The surface our binder covers is a short helix with exposed hydrophobic side chains, flanked by a strand and by loops rich in lysine. It belongs to an L7A family ribosomal protein from Lactobacillus.

Here is the target: MQNRQKALNLIGLSQKAGKLVSGFEIVSISVKAKKVKLIILAQDAQTDTTAKITKIGKQNNVSVITEFNSSEISQAIGKKRKVLGITDTGFGKALLQKIKEGV

And here is the starting design, an 88-residue minibinder: SYSEEEFDALLYDVIVIAKQDAEALERRSSKMRMFARLFRRLQEAEEDEDEGEEGGEEAERYLRELAQLVYANQDEFYNFLASYAASQ

Predicted complex (target, then binder):
Amino acid sequence: MQNRQKALNLIGLSQKAGKLVSGFEIVSISVKAKKVKLIILAQDAQTDTTAKITKIGKQNNVSVITEFNSSEISQAIGKKRKVLGITDTGFGKALLQKIKEGV
Amino acid sequence: SYSEEEFDALLYDVIVIAKQDAEALERRSSKMRMFARLFRRLQEAEEDEDEGEEGGEEAERYLRELAQLVYANQDEFYNFLASYAASQ
């Protein structure tokens, strides 16, 4: 129930607050529009998806985290997705802090 | 003409409205209604993307269609955004 579940709860809250975009194409355009503060990439995303998202994050100076699998993400946001983007600085910082503390 | 950065921001802002208030687009014009329809198709295609590569290719095509629609009608979409913001 520890920091891992608290981090997943933060992802769920960002979704409910309208501060999360999801899906490879939507996240990609949102990053290019400079609206994404943190990218979440499922551990079990396909190699091609992982390479493309890592490149997009690097090119746009947006951090990519890979701490959660798609099953955990799906439960947190109620949708089957492997790529997410947090669009709020506060939620992004809070999530990074939880990961830094250990998940 | 608009810069690439300004265009990306325009597209993003319309996507946000399509996600949260598709009826505002549908009421506005036939072009805005088309945007809302294409966006729904994109969302559906992205639900399927990791069950097969065909879903990812379809999603990419829908995003290109959305981008082309906005690009060809930039002034109309900017006017819509201004109207929408004033109504909030």

Every structure and outcome here comes from computer prediction, and none has been measured in an experiment. Each trial edits the binder and is compared with the parent, the best design so far.

We begin with E46A. In the binder's third helix, E46 rests against target G23 and I26 and hydrogen-bonds to the backbone of F24, E25 and I26, where the target helix begins. The edit is predicted to destabilize the complex. The pose shifts, and alanine makes only a backbone hydrogen bond to target R81. A methyl group cannot replace the polar tip that probably anchors the binder here.

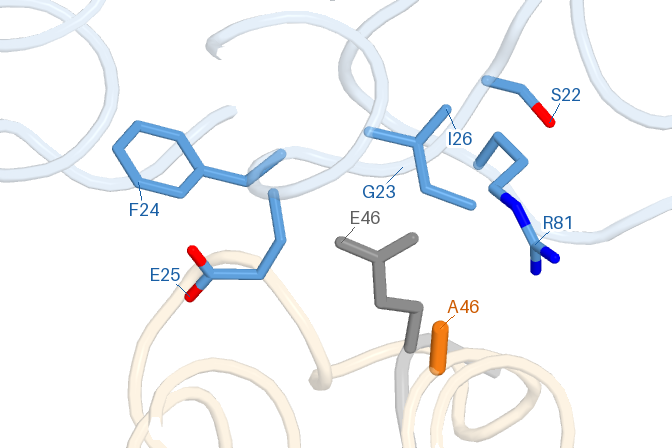
E46A beside target G23 to I26 and R81, with the old side chain gray, the new one orange and the target blue. Here and below, any dashes link polar atoms that lie close in one sampled model; the description keeps to bonds found in a majority of the models.

Trial 2 is L42V, one turn back along that helix, where leucine packs against target I26. This is predicted to destabilize the complex severely, and no reliable pose emerges. Valine is shorter and less suited to helices, and either could matter.

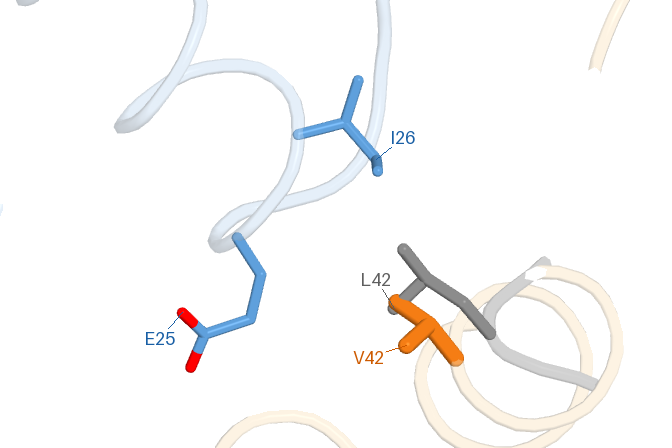
L42V beside target E25 and I26.

Next comes E60D, in the fourth helix. The glutamate lies against target E25 despite their like charges. The shorter acid is predicted to destabilize the complex. It seems to keep the repulsion while giving up the packing.

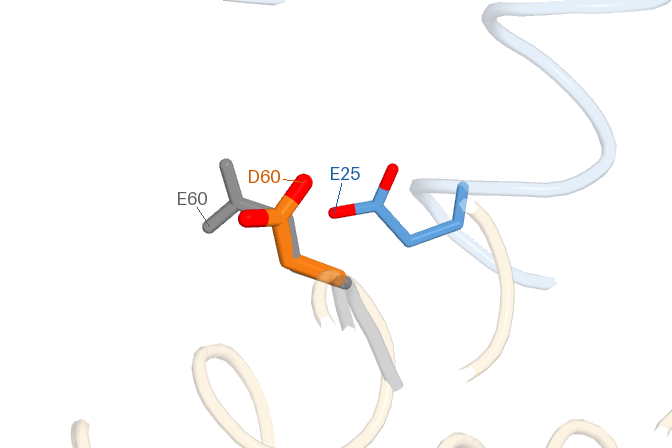
E60D with target E25.

Trial 4 is L11W+L42V, replacing leucines that touch target I29 and I26, respectively. Together they are predicted to destabilize the complex greatly, leaving the pose uncertain. L42V does that alone, so we learn little about tryptophan.

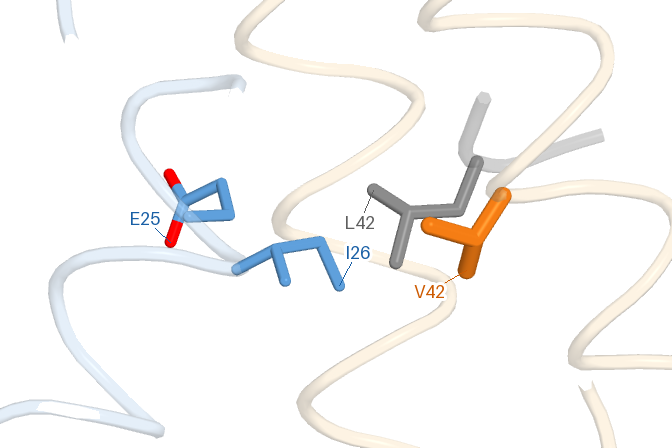
The L42V edit of this pair, near target E25 and I26.

Trial 5, V16M, changes a first-helix valine with no consistent target contact. It is predicted to stabilize the complex, and this becomes the parent. Methionine reaches V21 on the target strand, perhaps adding hydrophobic contact, although binder D8 leaves target I29.

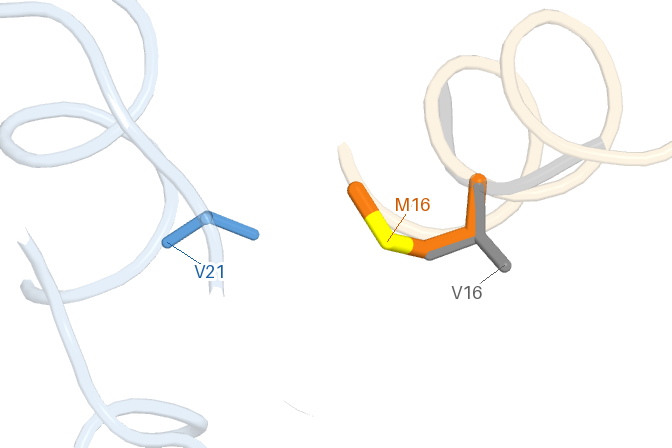
V16M with target V21.

Now take Y12D+L42K. The tyrosine, in the first helix, lies on target S30, A33 and K35, and the leucine on I26. The pair is predicted to destabilize the complex sharply, with no trustworthy pose. Charges at two packing positions are a plausible cause, but we cannot separate their effects.

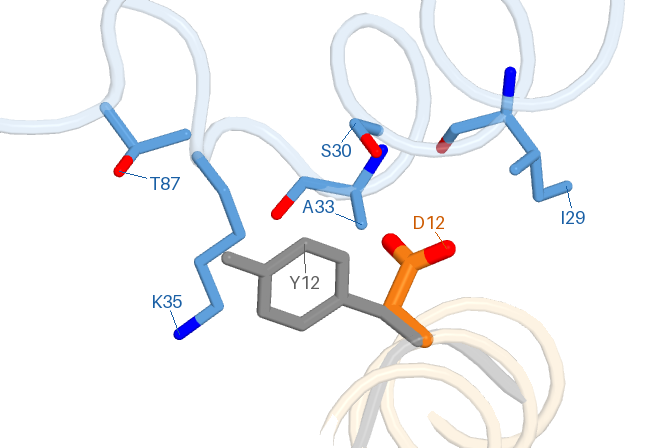
Y12D, laid onto the parent's pose, near target S30, A33 and K35.

Trial 7 is E46R, at the glutamate that holds the backbone of target F24 to I26. Arginine is predicted to destabilize the complex. It packs on target E25 and forms a salt bridge with it, but the backbone bonds disappear. The start of a helix exposes NH groups that need an acceptor, which arginine's side chain cannot supply.

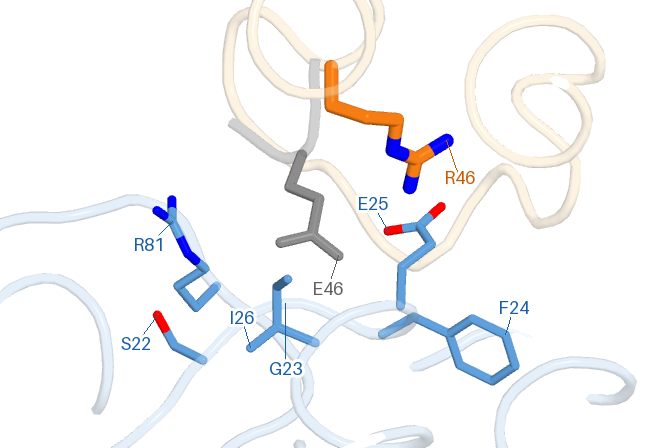
E46R beside target F24, E25, I26 and R81.

With D8K we reverse a first-helix charge that sits against target K32 and A33. This is predicted to leave the complex about as stable as before. Lysine touches the same residues, suggesting that charge matters little here.

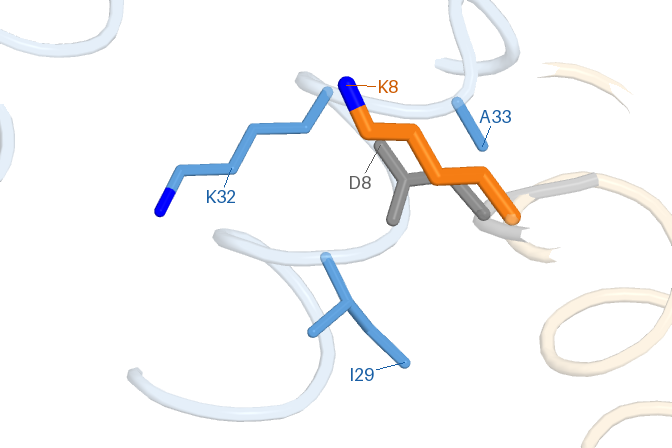
D8K with target I29, K32 and A33.

Trial 9 is E47Q+D50E. Binder E47, in the third helix, grazes target R81, while D50, in the following loop, packs on K82. The combination is predicted to destabilize the complex. Glutamine still only brushes R81, E50 has no lasting contact, and binder E46 loses its bond to the target I26 backbone. Those losses may outweigh a new salt bridge from binder E49 to target K80, but neither edit can be singled out.

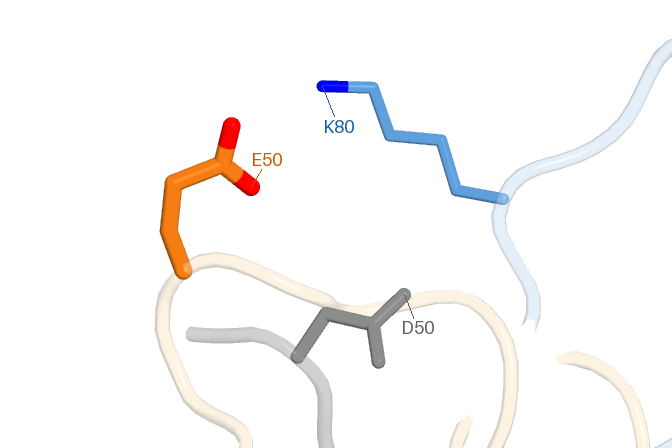
D50E near target K80, with the parent laid onto the new pose.

Trial 10, E46N+A59N, changes the backbone-bonding glutamate and a fourth-helix alanine that just reaches target E25. It is predicted to destabilize the complex. Both asparagines hydrogen-bond to E25, but the pose shifts and binder L42 comes off target I26. Asparagine may be too short to bond as E46 does, though A59N could also contribute.

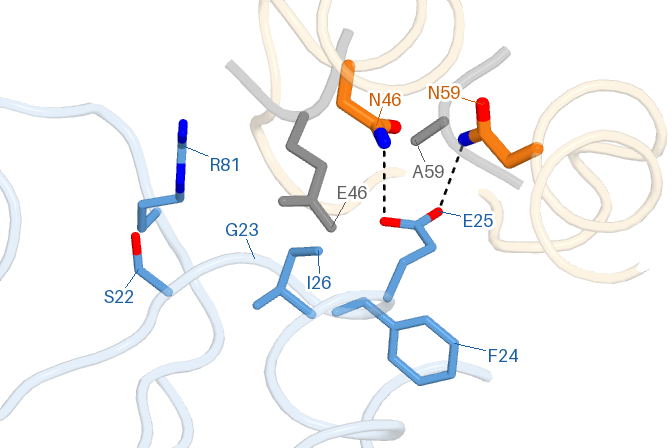
E46N+A59N, with target G23 to I26 and R81.

Trial 11 is Y12E, at the ring lying on target S30, A33 and K35. The edit is predicted to destabilize the complex markedly, and no dependable pose is found. Even with a target lysine nearby, an acid apparently cannot stand in for a broad aromatic surface.

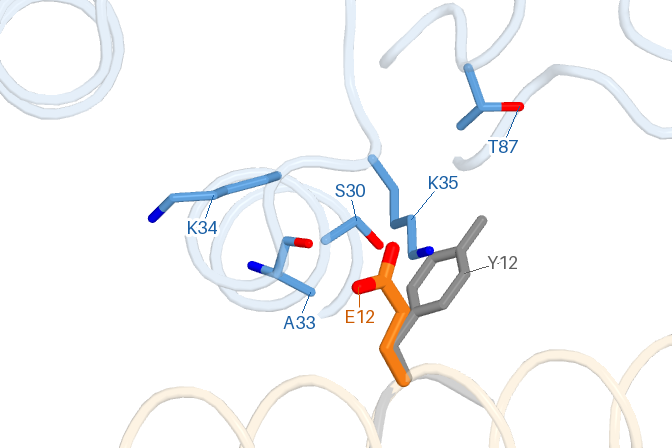
Y12E, laid onto the parent's pose, beside target S30 and A33 to K35.

Then M16Q replaces the methionine resting on target V21. It is predicted neither to stabilize nor to destabilize the complex appreciably. Glutamine hardly touches V21, so that contact does not fully explain methionine's advantage over valine. Both longer residues favor helices more than valine does, which may matter.

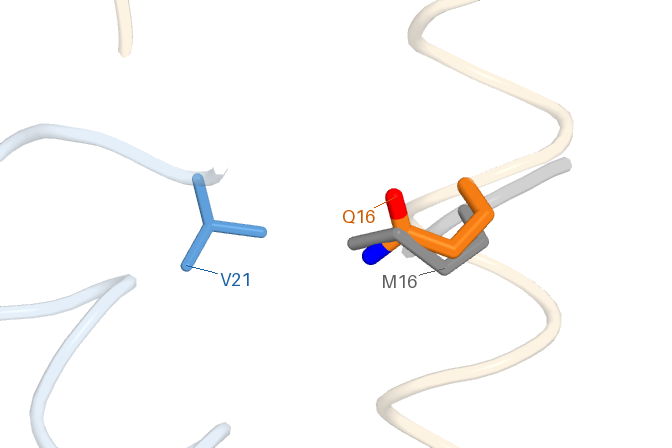
M16Q with target V21.

Trial 13 is Y12F+Q43E. The tyrosine covers target S30, A33 and K35, and Q43, in the third helix, only skims R81. This pair is predicted to stabilize the complex substantially, and it becomes the parent, with M16 retained. Phenylalanine keeps the packing on S30 and K35. E43 forms salt bridges with target K79 and R81 and a backbone hydrogen bond to R81, while binder E49 settles against target F24. An acid facing a basic loop is an appealing explanation, but the edits are not tested separately.

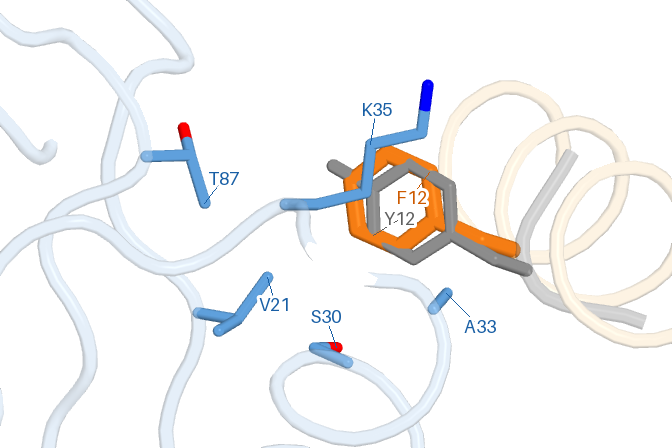
Y12F beside target V21, S30, A33 and K35.

Trial 14, L63Y, enlarges a fourth-helix leucine that packs on target E25 and I29. Tyrosine is predicted to destabilize the complex. It touches the same residues, but binder E46 loses its bond to the target I26 backbone, and binder E49 leaves target F24. The ring's bulk may nudge these neighbors out of place.

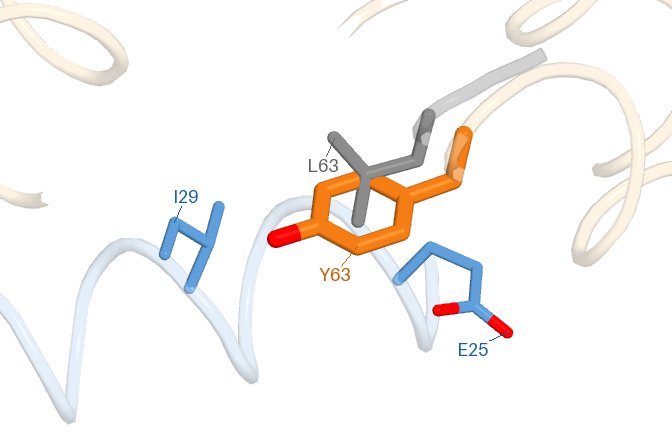
L63Y with target E25 and I29.

Next is Q20R, at a first-helix glutamine that brushes target G18. The predicted stability of the complex is essentially unchanged. Arginine finds no regular partner, as we might expect at the edge of the interface.

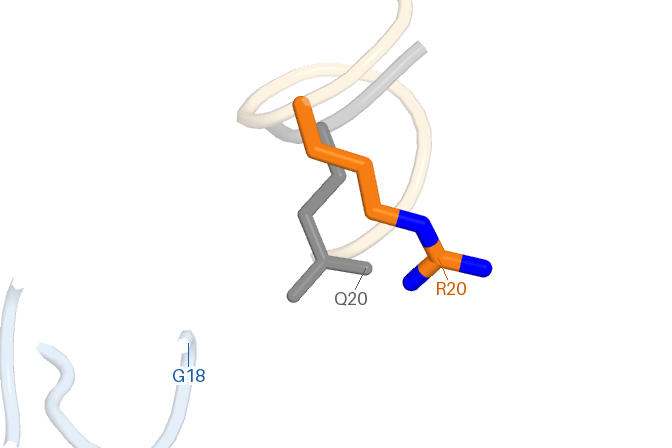
Q20R near target G18.

Trial 16 takes D50E alone. In this parent, the aspartate hydrogen-bonds to target Q46 and T49, packs on Q46 and K82, and forms a salt bridge with K82. The edit is predicted to have little effect on the complex's stability. Glutamate keeps only the packing on K82, so those polar bonds may be worth less than they appear.

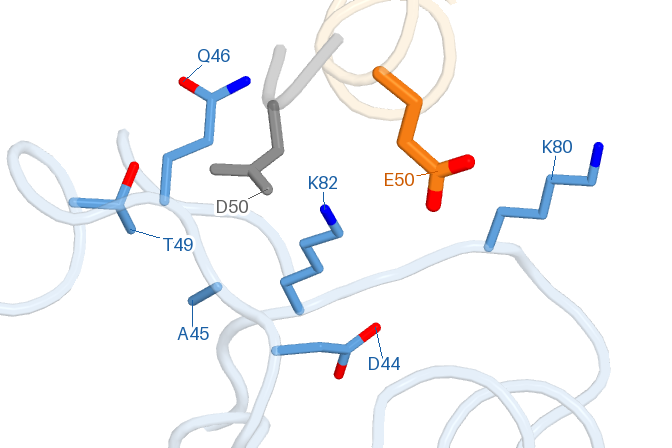
D50E among target Q46, T49, K80 and K82.

With E47A we trim a glutamate that now packs on target K80. The complex is predicted to stay about equally stable. Alanine makes only glancing contact with K80 and R81, so the long acid looks dispensable.

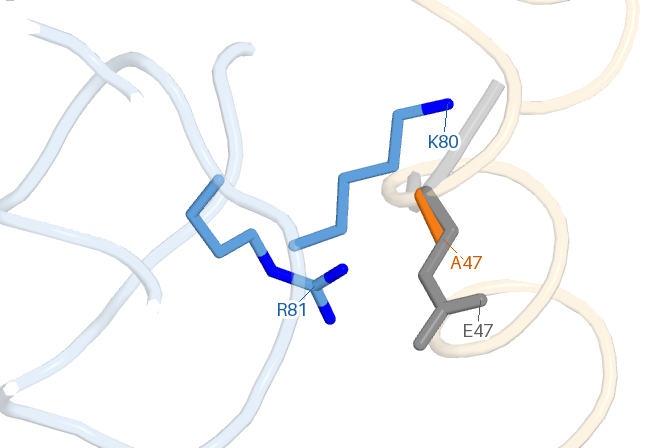
E47A with target K80 and R81.

Trial 18, F12A+L42V, shrinks the ring on target S30 and K35 and the leucine on I26. Together these are predicted to destabilize the complex heavily. Valine still touches I26, but alanine scarcely reaches target I29, A33 and K35, and binder E43 loses its salt bridge to R81. Lost packing is a likely cause, though L42V alone is already very costly in an earlier parent.

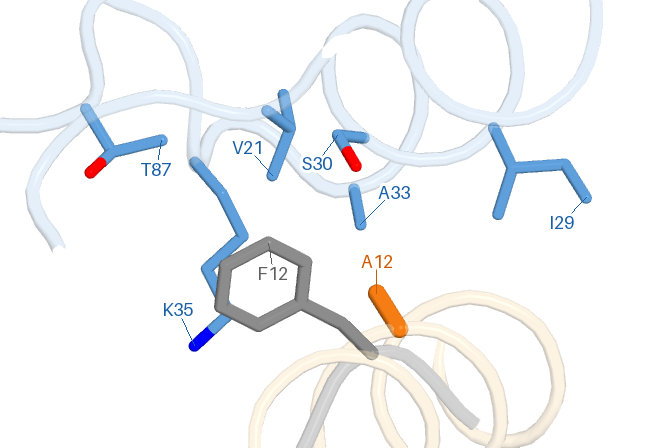
F12A near target I29, S30, A33 and K35.

Trial 19 is E46Q+G55A. Binder E46 now packs on target G23 and E25 and bonds to the backbone of F24 to I26, while G55, in the fourth helix, has no regular target contact. The pair is predicted to stabilize the complex, and both edits are kept. Glutamine bonds to the backbone of target S22, E25 and I26 and packs on G23 and I26. It preserves glutamate's reach and can both donate and accept hydrogen bonds, without a negative charge beside E25. Alanine also stays off the target but may steady its own helix, so either edit could be responsible.

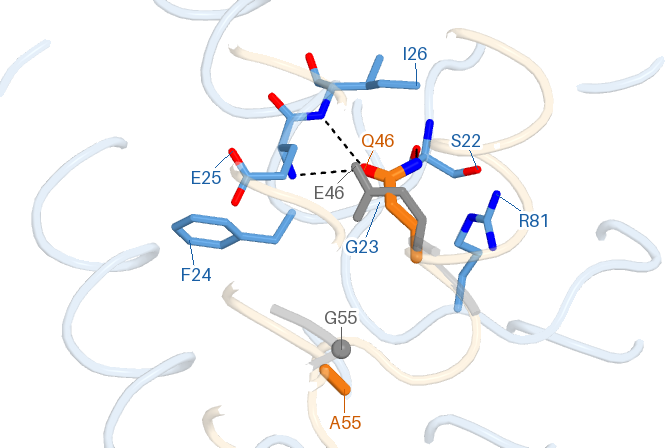
E46Q+G55A, with target S22 to I26 and R81.

That gives us the best design, Y12F+V16M+Q43E+E46Q+G55A. It is predicted to form a much more stable complex than the starting design, with a confidently modelled interface.

Its sequence is: SYSEEEFDALLFDVIMIAKQDAEALERRSSKMRMFARLFRRLEEAQEDEDEGEEAGEEAERYLRELAQLVYANQDEFYNFLASYAASQ

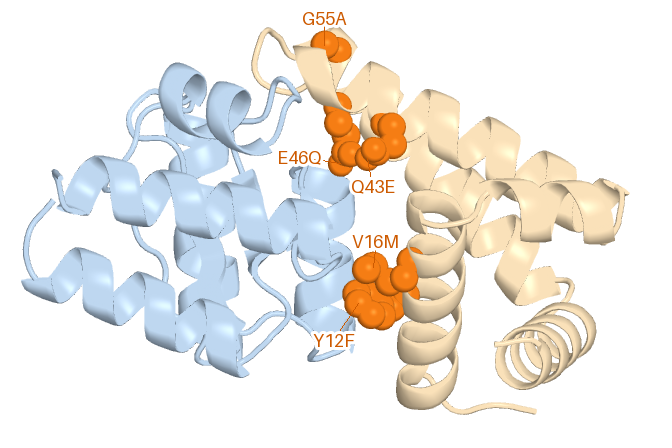
The whole final complex, with the target pale blue, the binder pale orange and the changed side chains as orange spheres.

So what does this target want from a binder? The predictions favor hydrophobic cover for its helix: an aromatic ring at binder position 12 against target S30 and K35, leucine at 42 against I26, and leucine at 63 against E25 and I29. At binder position 46 they favor glutamine or glutamate, long enough to hydrogen-bond to the backbone where the target helix begins. An acid at 43 appears to suit target K79 and R81, although that evidence comes from a paired edit. Methionine or glutamine serves at 16, and positions 8, 20, 47 and 50 each tolerate the single edit tried.

The predictions argue against an acid at 12, valine at 42, aspartate at 60 and tyrosine at 63. They also argue against giving up the backbone bonds at 46, even in exchange for a salt bridge.